Scientist: The target is a glucosaminidase domain-containing protein from Chitinophaga.

Target sequence: MKKFKPVSVELMQETGIPASVILGVAMLESGTGTSRNARLLHNHFGIVGKNNIHQIKPGTRSRYKQYANDLASYEHFVAVLAKKKWFNNLKGNNQFAVWLKHMNHSGYSSAGHEWIRRVTNIINSHKLYKLDEGMDSVARGSSWLTVGAPPTTDDQ

Starting minibinder: MSKEKFYEIARKFRKIAREKLGYNDIELLIKFYSGGNLEEAQKYIEKFLKNPKGKEILKELLKQ

Predicted starting complex, target first:
Amino acid sequence: MKKFKPVSVELMQETGIPASVILGVAMLESGTGTSRNARLLHNHFGIVGKNNIHQIKPGTRSRYKQYANDLASYEHFVAVLAKKKWFNNLKGNNQFAVWLKHMNHSGYSSAGHEWIRRVTNIINSHKLYKLDEGMDSVARGSSWLTVGAPPTTDDQ
Amino acid sequence: MSKEKFYEIARKFRKIAREKLGYNDIELLIKFYSGGNLEEAQKYIEKFLKNPKGKEILKELLKQ
Repeated sequence: MKKFKPVSVELMQETGIPASVILGVAMLESGTGTSRNARLLHNHFGIVGKNNIHQIKPGTRSRYKQYANDLASYEHFVAVLAKKKWFNNLKGNNQFAVWLKHMNHSGYSSAGHEWIRRVTNIINSHKLYKLDEGMDSVARGSSWLTVGAPPTTDDQ
Repeated sequence: MSKEKFYEIARKFRKIAREKLGYNDIELLIKFYSGGNLEEAQKYIEKFLKNPKGKEILKELLKQ
């Protein structure tokens, strides 16, 4: 739980996604890091994909993607959100409820409003929303996707 | 190079872009994770390196 606050804050600054959303969803989906997917596959978000779990624990099967480390699953999660059509409209918005609403409407969880309620309870009970107050101006600014190309030497 | 090594380089690239040039490079996340297509991510970096700011990032990376 607490060891992933720095990763979530760093990714917030890099993407404009609230750290509370990143960490809150990870805590819900990984059972606060105790799930088999998190321990054996480094998968904190329940993303489906290829794995070699039978080589780690013979007789075990999983549909969940294996990552080289925990950071990779966090990076993949934010990349998934960054592809959403609504992402550029929400980038830099530090109100986690807005993010959870859009994620739910795009089908992130089949549990609907119950999923929103459970993530919201985690964010509130652990006061994760305080992390979002640290979102900086670069996190709120433009990206290559917004402007189409890297800044030039004559940019203002 | 391996996917894992490229992950590390891409992350450092994004951090330097943010810290030195004041922008976030989300495209590397998307290009790399959207299909695991290392080739597209490399082409993106090659295009960026035509820009003097991209060469600045490369210099900082090589100091690592």

All structures and binding effects here are predicted, not measured.

The first mutant combines R14T, Y33M, S34Q and F48L. What do the original residues touch?

Colleague: The binder's Arg14 forms salt bridges with target Glu14 and Glu75. Its Tyr33 hydrogen-bonds to Glu75 and lies against His76, Ser34 grazes Lys83, and Phe48 rests on Pro150. The mutant ranks far worse, with no reliable placement on the target. Losing the arginine's charge may matter, but the mutations cannot be separated.

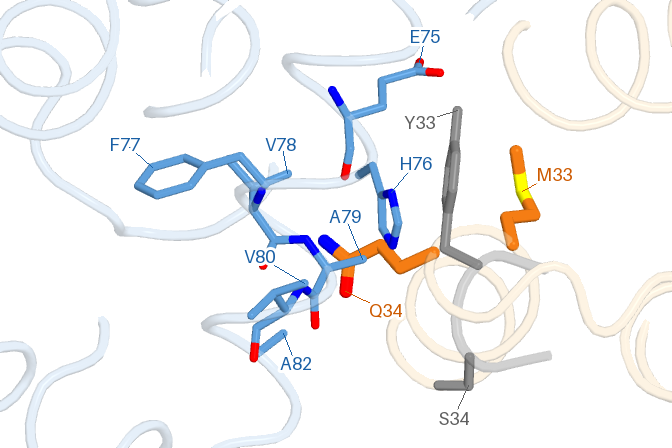
Y33M and S34Q near target Glu75, His76 and Ala79, overlaid on the earlier pose, with old side chains gray, new ones orange and target residues blue. Dashes in these pictures mark polar contacts in a single prediction; only those that persist from model to model count as bonds in the text.

Scientist: What about D25T, I30K, Y33H and F48Y? Binder Asp25 only brushes target Trp144, and Ile30 sits against Ala82 and Lys83.

Colleague: This ranks far better and becomes the best design so far. The binder shifts, and its Thr25 hydrogen-bonds to target Glu14, while Lys15 and Arg18 gain salt bridges to Glu10, and Arg18 to Glu14. His33 fits against target Ala72, Glu75 and His76; Lys30 and Tyr48 keep their predecessors' partners. Removing a negative charge near the glutamates plausibly helps, though no single mutation can take the credit.

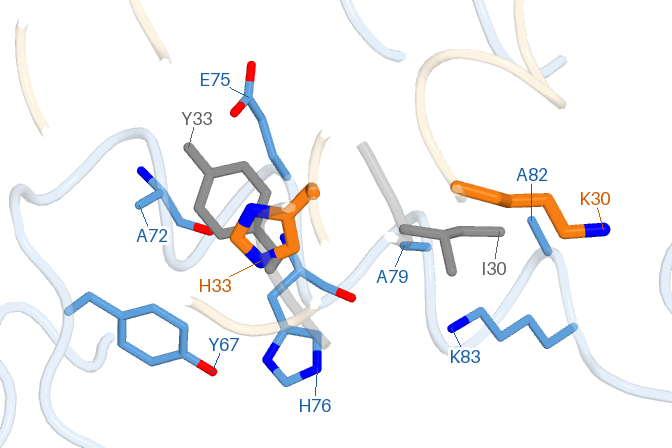
Y33H and I30K near target Glu75, His76, Ala82 and Lys83, with the old binder overlaid on the new pose.

Scientist: On that design, Ile26 in the binder's second helix touches target Thr15, Ala82 and Phe87. How does I26K do?

Colleague: Far worse. Lysine still reaches Ala82 and Phe87 but loses Thr15. This largely nonpolar patch probably makes a poor home for a charge.

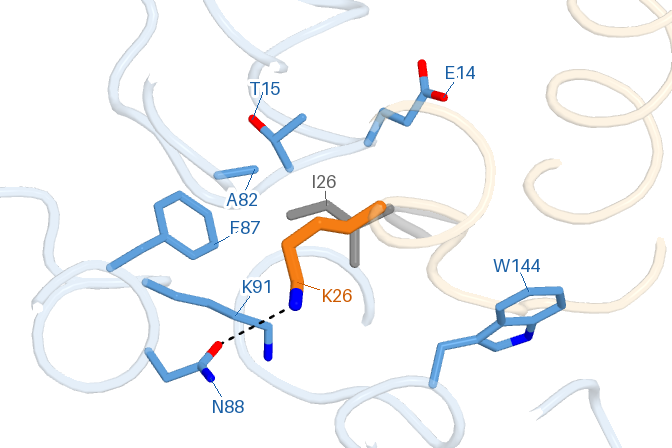
I26K beside target Thr15, Ala82 and Phe87.

Scientist: And H33F, at the loop histidine that meets target Ala72, Glu75 and His76?

Colleague: It ranks worse. Phenylalanine trades Ala72 for Ala79, the binder moves, and its Lys15 and Arg18 lose their salt bridges to the glutamates. A compact, polar ring may suit this partly charged surface better.

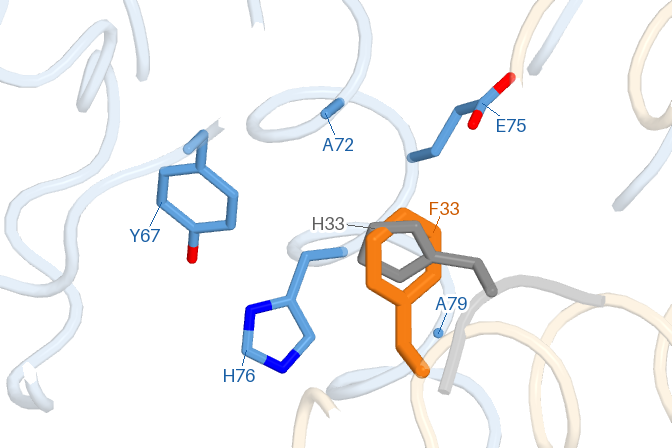
H33F beside target Ala72, Glu75, His76 and Ala79.

Scientist: Y48G removes the ring in the binder's third helix that rests on target Pro150. What follows?

Colleague: The ranking is worse. Glycine only skims target Trp144 and Leu145, and binder Tyr44 also leaves Pro150. The likely costs are lost packing and a less stable helix, since glycine makes the backbone more flexible.

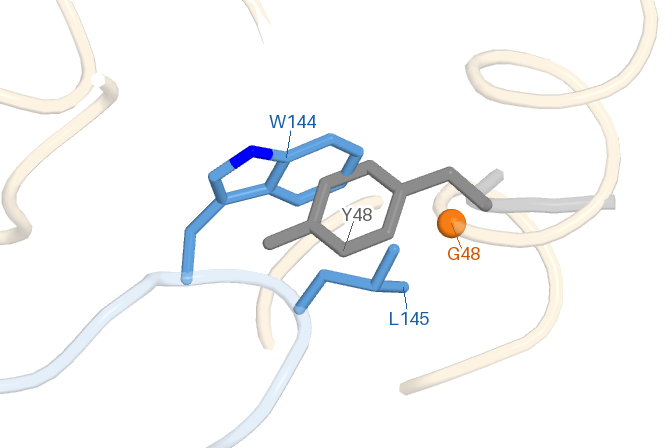
Y48G near target Trp144 and Leu145, with the old binder overlaid on the new pose.

Scientist: Leu38, in the same helix, has no lasting contact with the target. What does L38F do?

Colleague: It ranks better, so Phe38 is carried forward. It makes no lasting contact either, although binder Glu27 now touches target Ala149, His33 hydrogen-bonds to Lys83, and Tyr44 leaves Pro150. The effect looks indirect, perhaps through the binder's own packing.

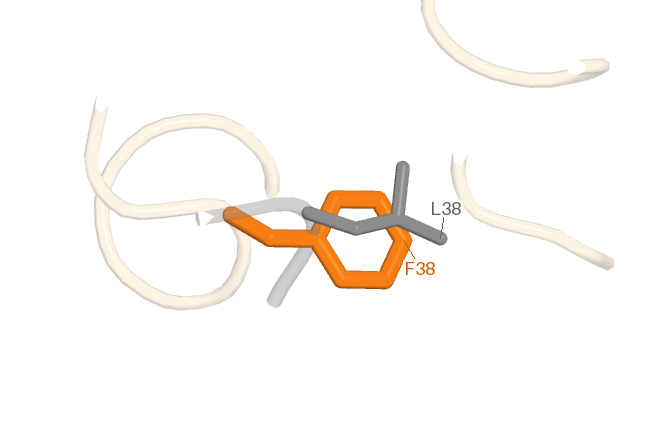
L38F, with no target residue close enough to draw.

Scientist: Next is L28V. This second-helix leucine lies against Val147 and Gly148 in a target loop.

Colleague: That mutant ranks worse. Valine keeps Val147 but loses Gly148, and binder Asn24 loses target Thr146. The shorter side chain seems to cover the loop less well.

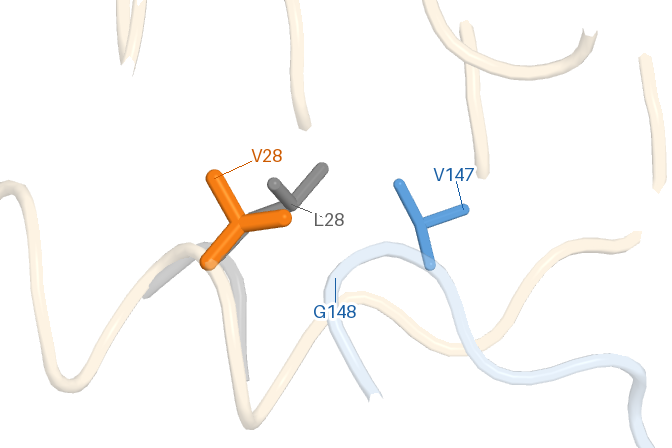
L28V beside target Val147 and Gly148.

Scientist: How about I26V, trimming the isoleucine that touches target Thr15, Ala82 and Phe87?

Colleague: It ranks better and is now the best design so far. Valine keeps Thr15 and Phe87 and gives up Ala82. Binder His33 loses its bond to target Lys83, but Arg18 settles against Val138, and Asn24 hydrogen-bonds to that residue's backbone. A smaller, still nonpolar side chain may let its neighbors seat more closely.

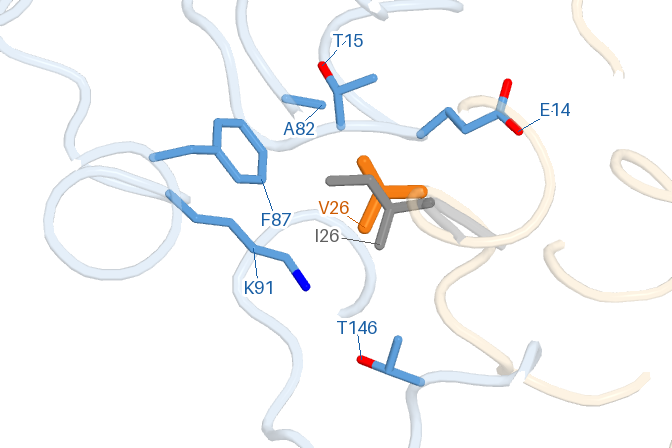
I26V beside target Thr15, Ala82 and Phe87.

Scientist: Lys53, in the binder's fourth helix, leans on target Val147. What happens with K53W?

Colleague: The mutant comes out far worse. Tryptophan meets target Trp144 and Pro151 instead, and the pose shifts. Binder Asn24 loses its backbone bond to Leu145 and its contact with Thr146, and Arg18 leaves Val138. The bulky ring apparently gains contacts at the expense of more useful ones.

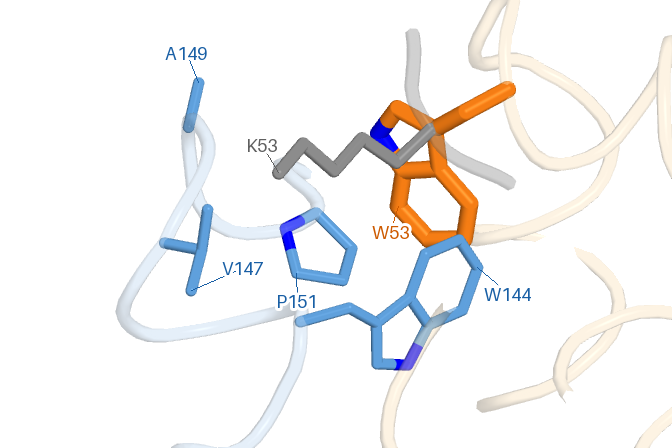
K53W near target Trp144, Val147 and Pro151.

Scientist: Consider K15R, R18K, N24Y and E27F together. What do the old residues contribute?

Colleague: Binder Lys15 just grazes target Glu10, Arg18 pairs with Glu10 and Glu14, and Glu27 lies along Thr146 and Gly148. Asn24 hydrogen-bonds to Lys91 and to the backbones of Val138, Leu145 and Val147. The mutant ranks far worse and has no dependable docked position. Disrupting the Asn24 network is one plausible cause among several.

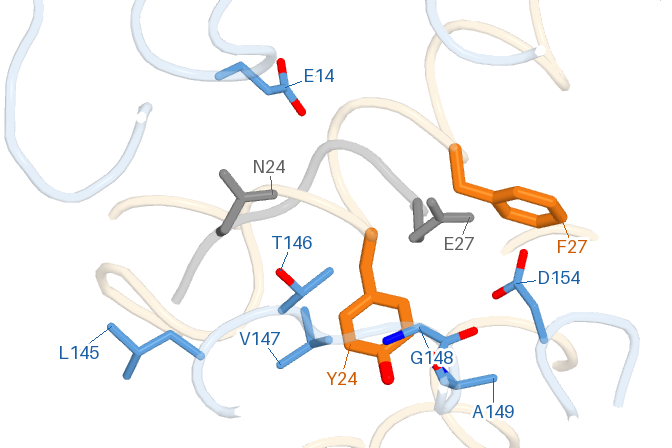
N24Y and E27F near target Leu145 through Gly148, overlaid on the earlier pose.

Scientist: And R14Q, K15R, L28K and K47R? Binder Arg14 bridges target Glu14 and Glu75, Lys15 brushes Glu10, Leu28 covers Val147 and Gly148, and Lys47 has no regular partner.

Colleague: Far worse too, with the placement too uncertain to assign contacts. Glutamine cannot form salt bridges, and lysine puts a charge at a nonpolar contact, so either could contribute.

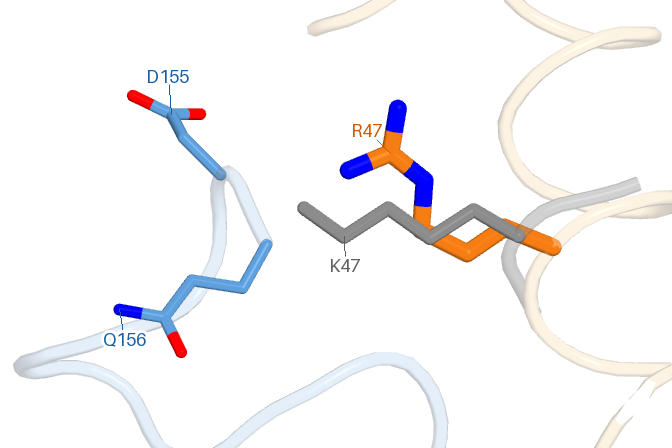
K47R near target Asp155 and Gln156, overlaid on the earlier pose.

Scientist: Take R14Y, N24Q, G35S and K47P. Besides binder Arg14, Asn24 and Lys47, this changes Gly35, a loop residue skimming target Lys65, Tyr67, Ala72 and His76.

Colleague: It ranks far worse, and no trustworthy complex emerges. The arginine's charge goes, the amide at position 24 moves farther out, and proline may disrupt the third helix. Their shares of the damage are unknown.

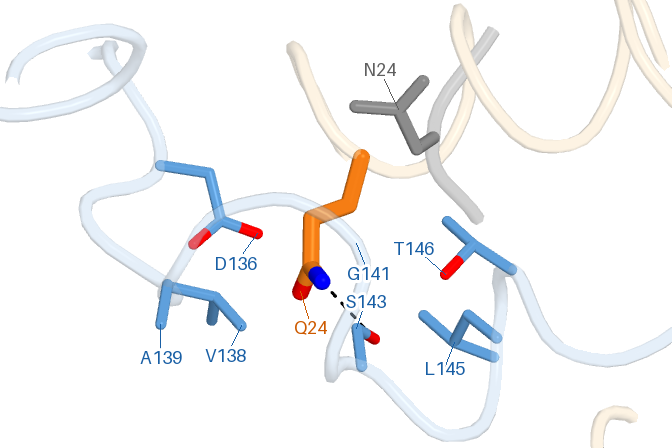
N24Q near target Val138, Leu145 and Thr146.

Scientist: What of N24D, T25N, L29H and H33N? Alongside Asn24's hydrogen bonds, binder Thr25 bonds to target Glu14, Leu29 touches Glu14, Val78 and Ala79, and His33 now meets Glu75, His76 and Ala79.

Colleague: The combination ranks far worse. Asp24 forms a salt bridge with target Lys91 but loses the backbone bonds. Asn25 touches Glu14 without bonding, His29 bonds to it but leaves Ala79, and Asn33 keeps only Ala79. Binder Arg18 also loses both glutamate bridges. The new polar contacts seem not to repay these losses.

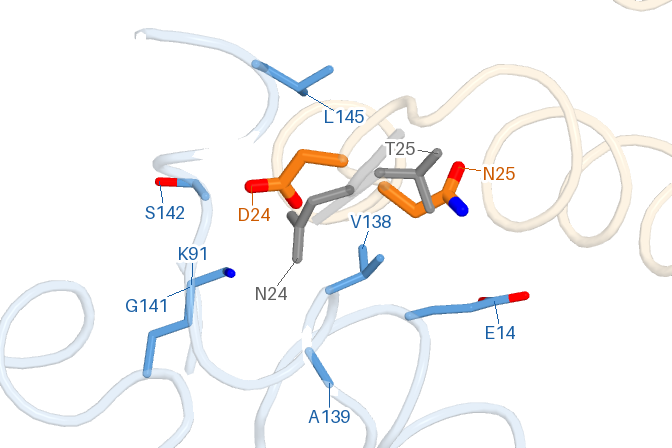
N24D and T25N near target Glu14, Lys91, Val138 and Leu145.

Scientist: And R18H alone? This first-helix arginine pairs with target Glu10 and Glu14 and touches Val138.

Colleague: It ranks far worse. Histidine still touches Glu14, but the salt bridges vanish, and binder Glu19 ends up near the like-charged target Glu10. Shorter and mostly neutral, histidine probably lacks both the reach and the charge this site favors.

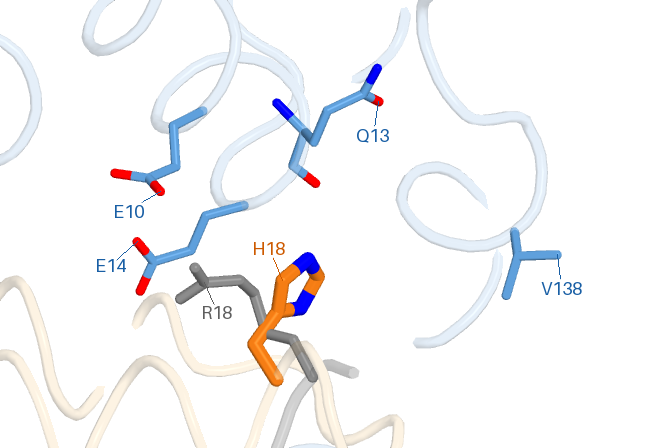
R18H beside target Glu10, Glu14 and Val138.

Scientist: Now R11Y, T25L, K30M and N51F. Binder Arg11 touches target Leu71 and pairs with Glu75, Thr25 bonds to Glu14, Lys30 bonds to Ala82's backbone, and Asn51 has no stable contact.

Colleague: The result is far worse, with a shifted pose. Tyr11 only grazes target Glu10 and Glu75, Leu25 loses steady contact, and Met30 stays against Ala82 and Lys83 without the hydrogen bond. Phe51 reaches Pro150, but that probably cannot offset the lost polar contacts.

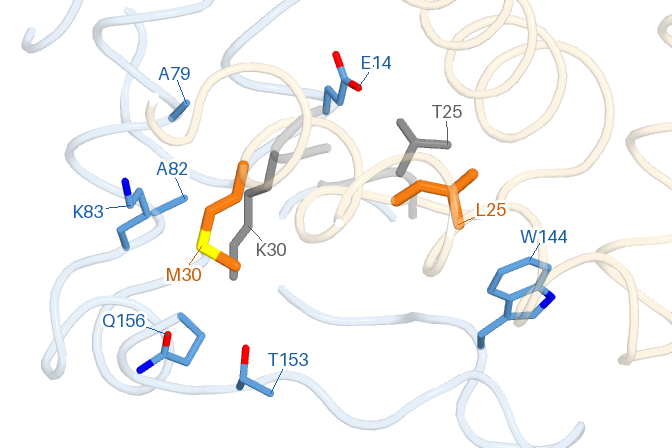
K30M and T25L near target Glu14, Ala82 and Lys83.

Scientist: L28Y puts a ring where the binder's leucine covers target Val147 and Gly148. How does it rank?

Colleague: Worse. Tyrosine loses Val147 and hardly reaches Gly148, and binder Tyr44 loses its hydrogen bond to Gly148's backbone. With valine also ranking lower, leucine's size and shape appear to matter.

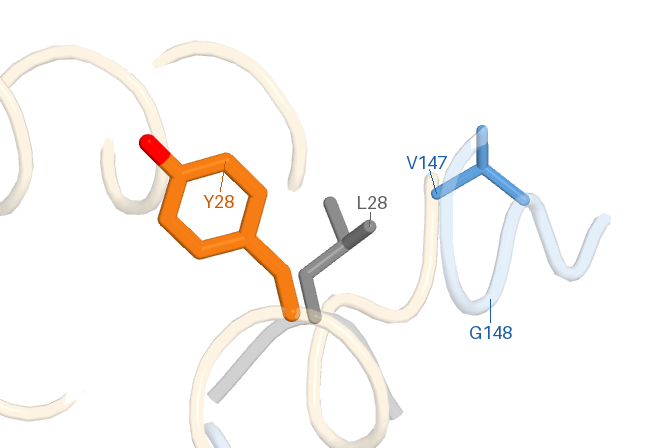
L28Y beside target Val147 and Gly148.

Scientist: What about Y44F, in the binder's third helix, where the tyrosine makes that bond to target Gly148?

Colleague: This ranks worse. Without the hydroxyl, the bond disappears and the ring rests on target Pro150. Binder Asn24 loses Leu145 and Thr146, and Lys53 loses Val147, suggesting that the hydroxyl helps hold the whole loop in place.

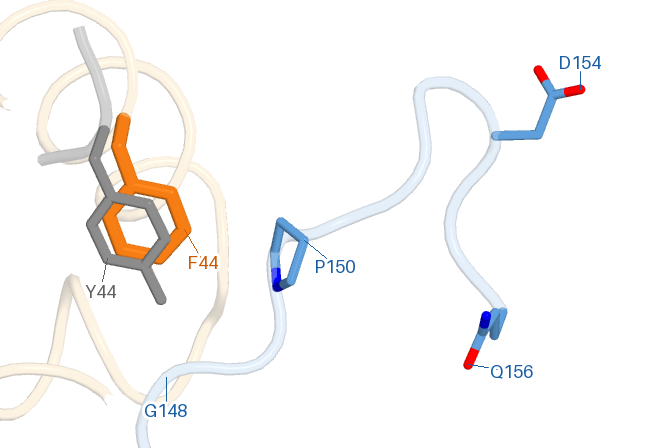
Y44F near target Gly148 and Pro150.

Scientist: And Y23F, K31R, H33N and K53F? Binder Tyr23 and Lys53 both touch target Val147, His33 meets Glu75, His76 and Ala79, and Lys31 has no consistent partner.

Colleague: The mutant ranks worse. Both phenylalanines contact target Trp144 instead of Val147, Asn33 retains only Ala79, and Arg31 remains unengaged. Binder Asn24 loses Leu145 and Thr146, as it does with K53W, which hints that a ring at position 53 disturbs this loop, though the other mutations may contribute.

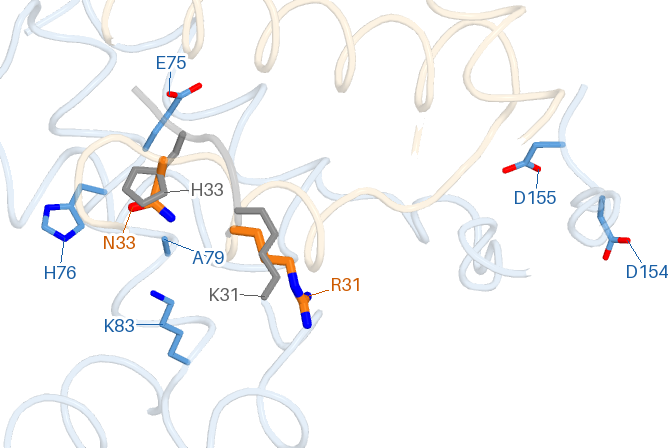
H33N and K31R near target Glu75, His76, Ala79 and Lys83.

Scientist: Which design is best overall?

Colleague: The one carrying D25T, I26V, I30K, Y33H, L38F and F48Y. It ranks far better than the start, and its interface is predicted with confidence.

Final sequence: MSKEKFYEIARKFRKIAREKLGYNTVELLKKFHSGGNFEEAQKYIEKYLKNPKGKEILKELLKQ

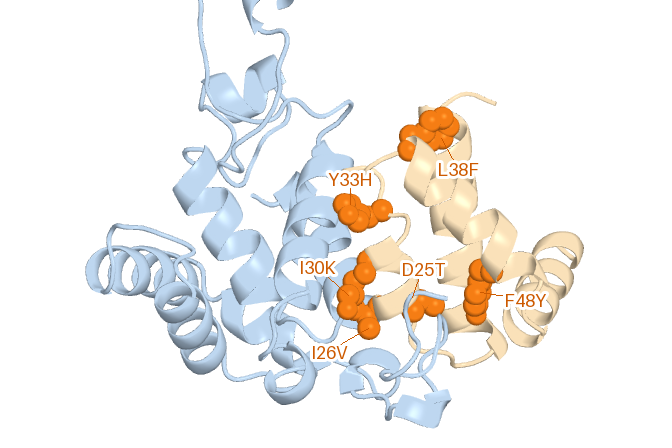
The whole final complex, with the target pale blue, the binder pale orange and side chains that differ from the start as orange spheres.

Scientist: So what does this target want from a binder?

Colleague: The predictions favor arginines at binder positions 11, 14 and 18, facing target Glu10, Glu14 and Glu75, although only Arg18 is changed on its own. They favor a small nonpolar residue at 26, valine over isoleucine, against Thr15 and Phe87, and histidine over phenylalanine at 33, beside Glu75 and His76.

The target loop from Leu145 to Gly148 is best held by binder Asn24's backbone bonds, leucine at 28, Tyr44's hydroxyl, a ring at 48 and the slender Lys53. Binder Thr25 and Lys30 add hydrogen bonds and Leu29 adds packing, though their individual worth is unresolved. Phe38 seems to help indirectly.

The predictions argue against a charge at 26, valine or tyrosine at 28, glycine at 48 and a bulky ring at 53. More broadly, they disfavor giving up salt bridges to the glutamates, or hydrogen bonds to the loop, in exchange for new nonpolar contacts.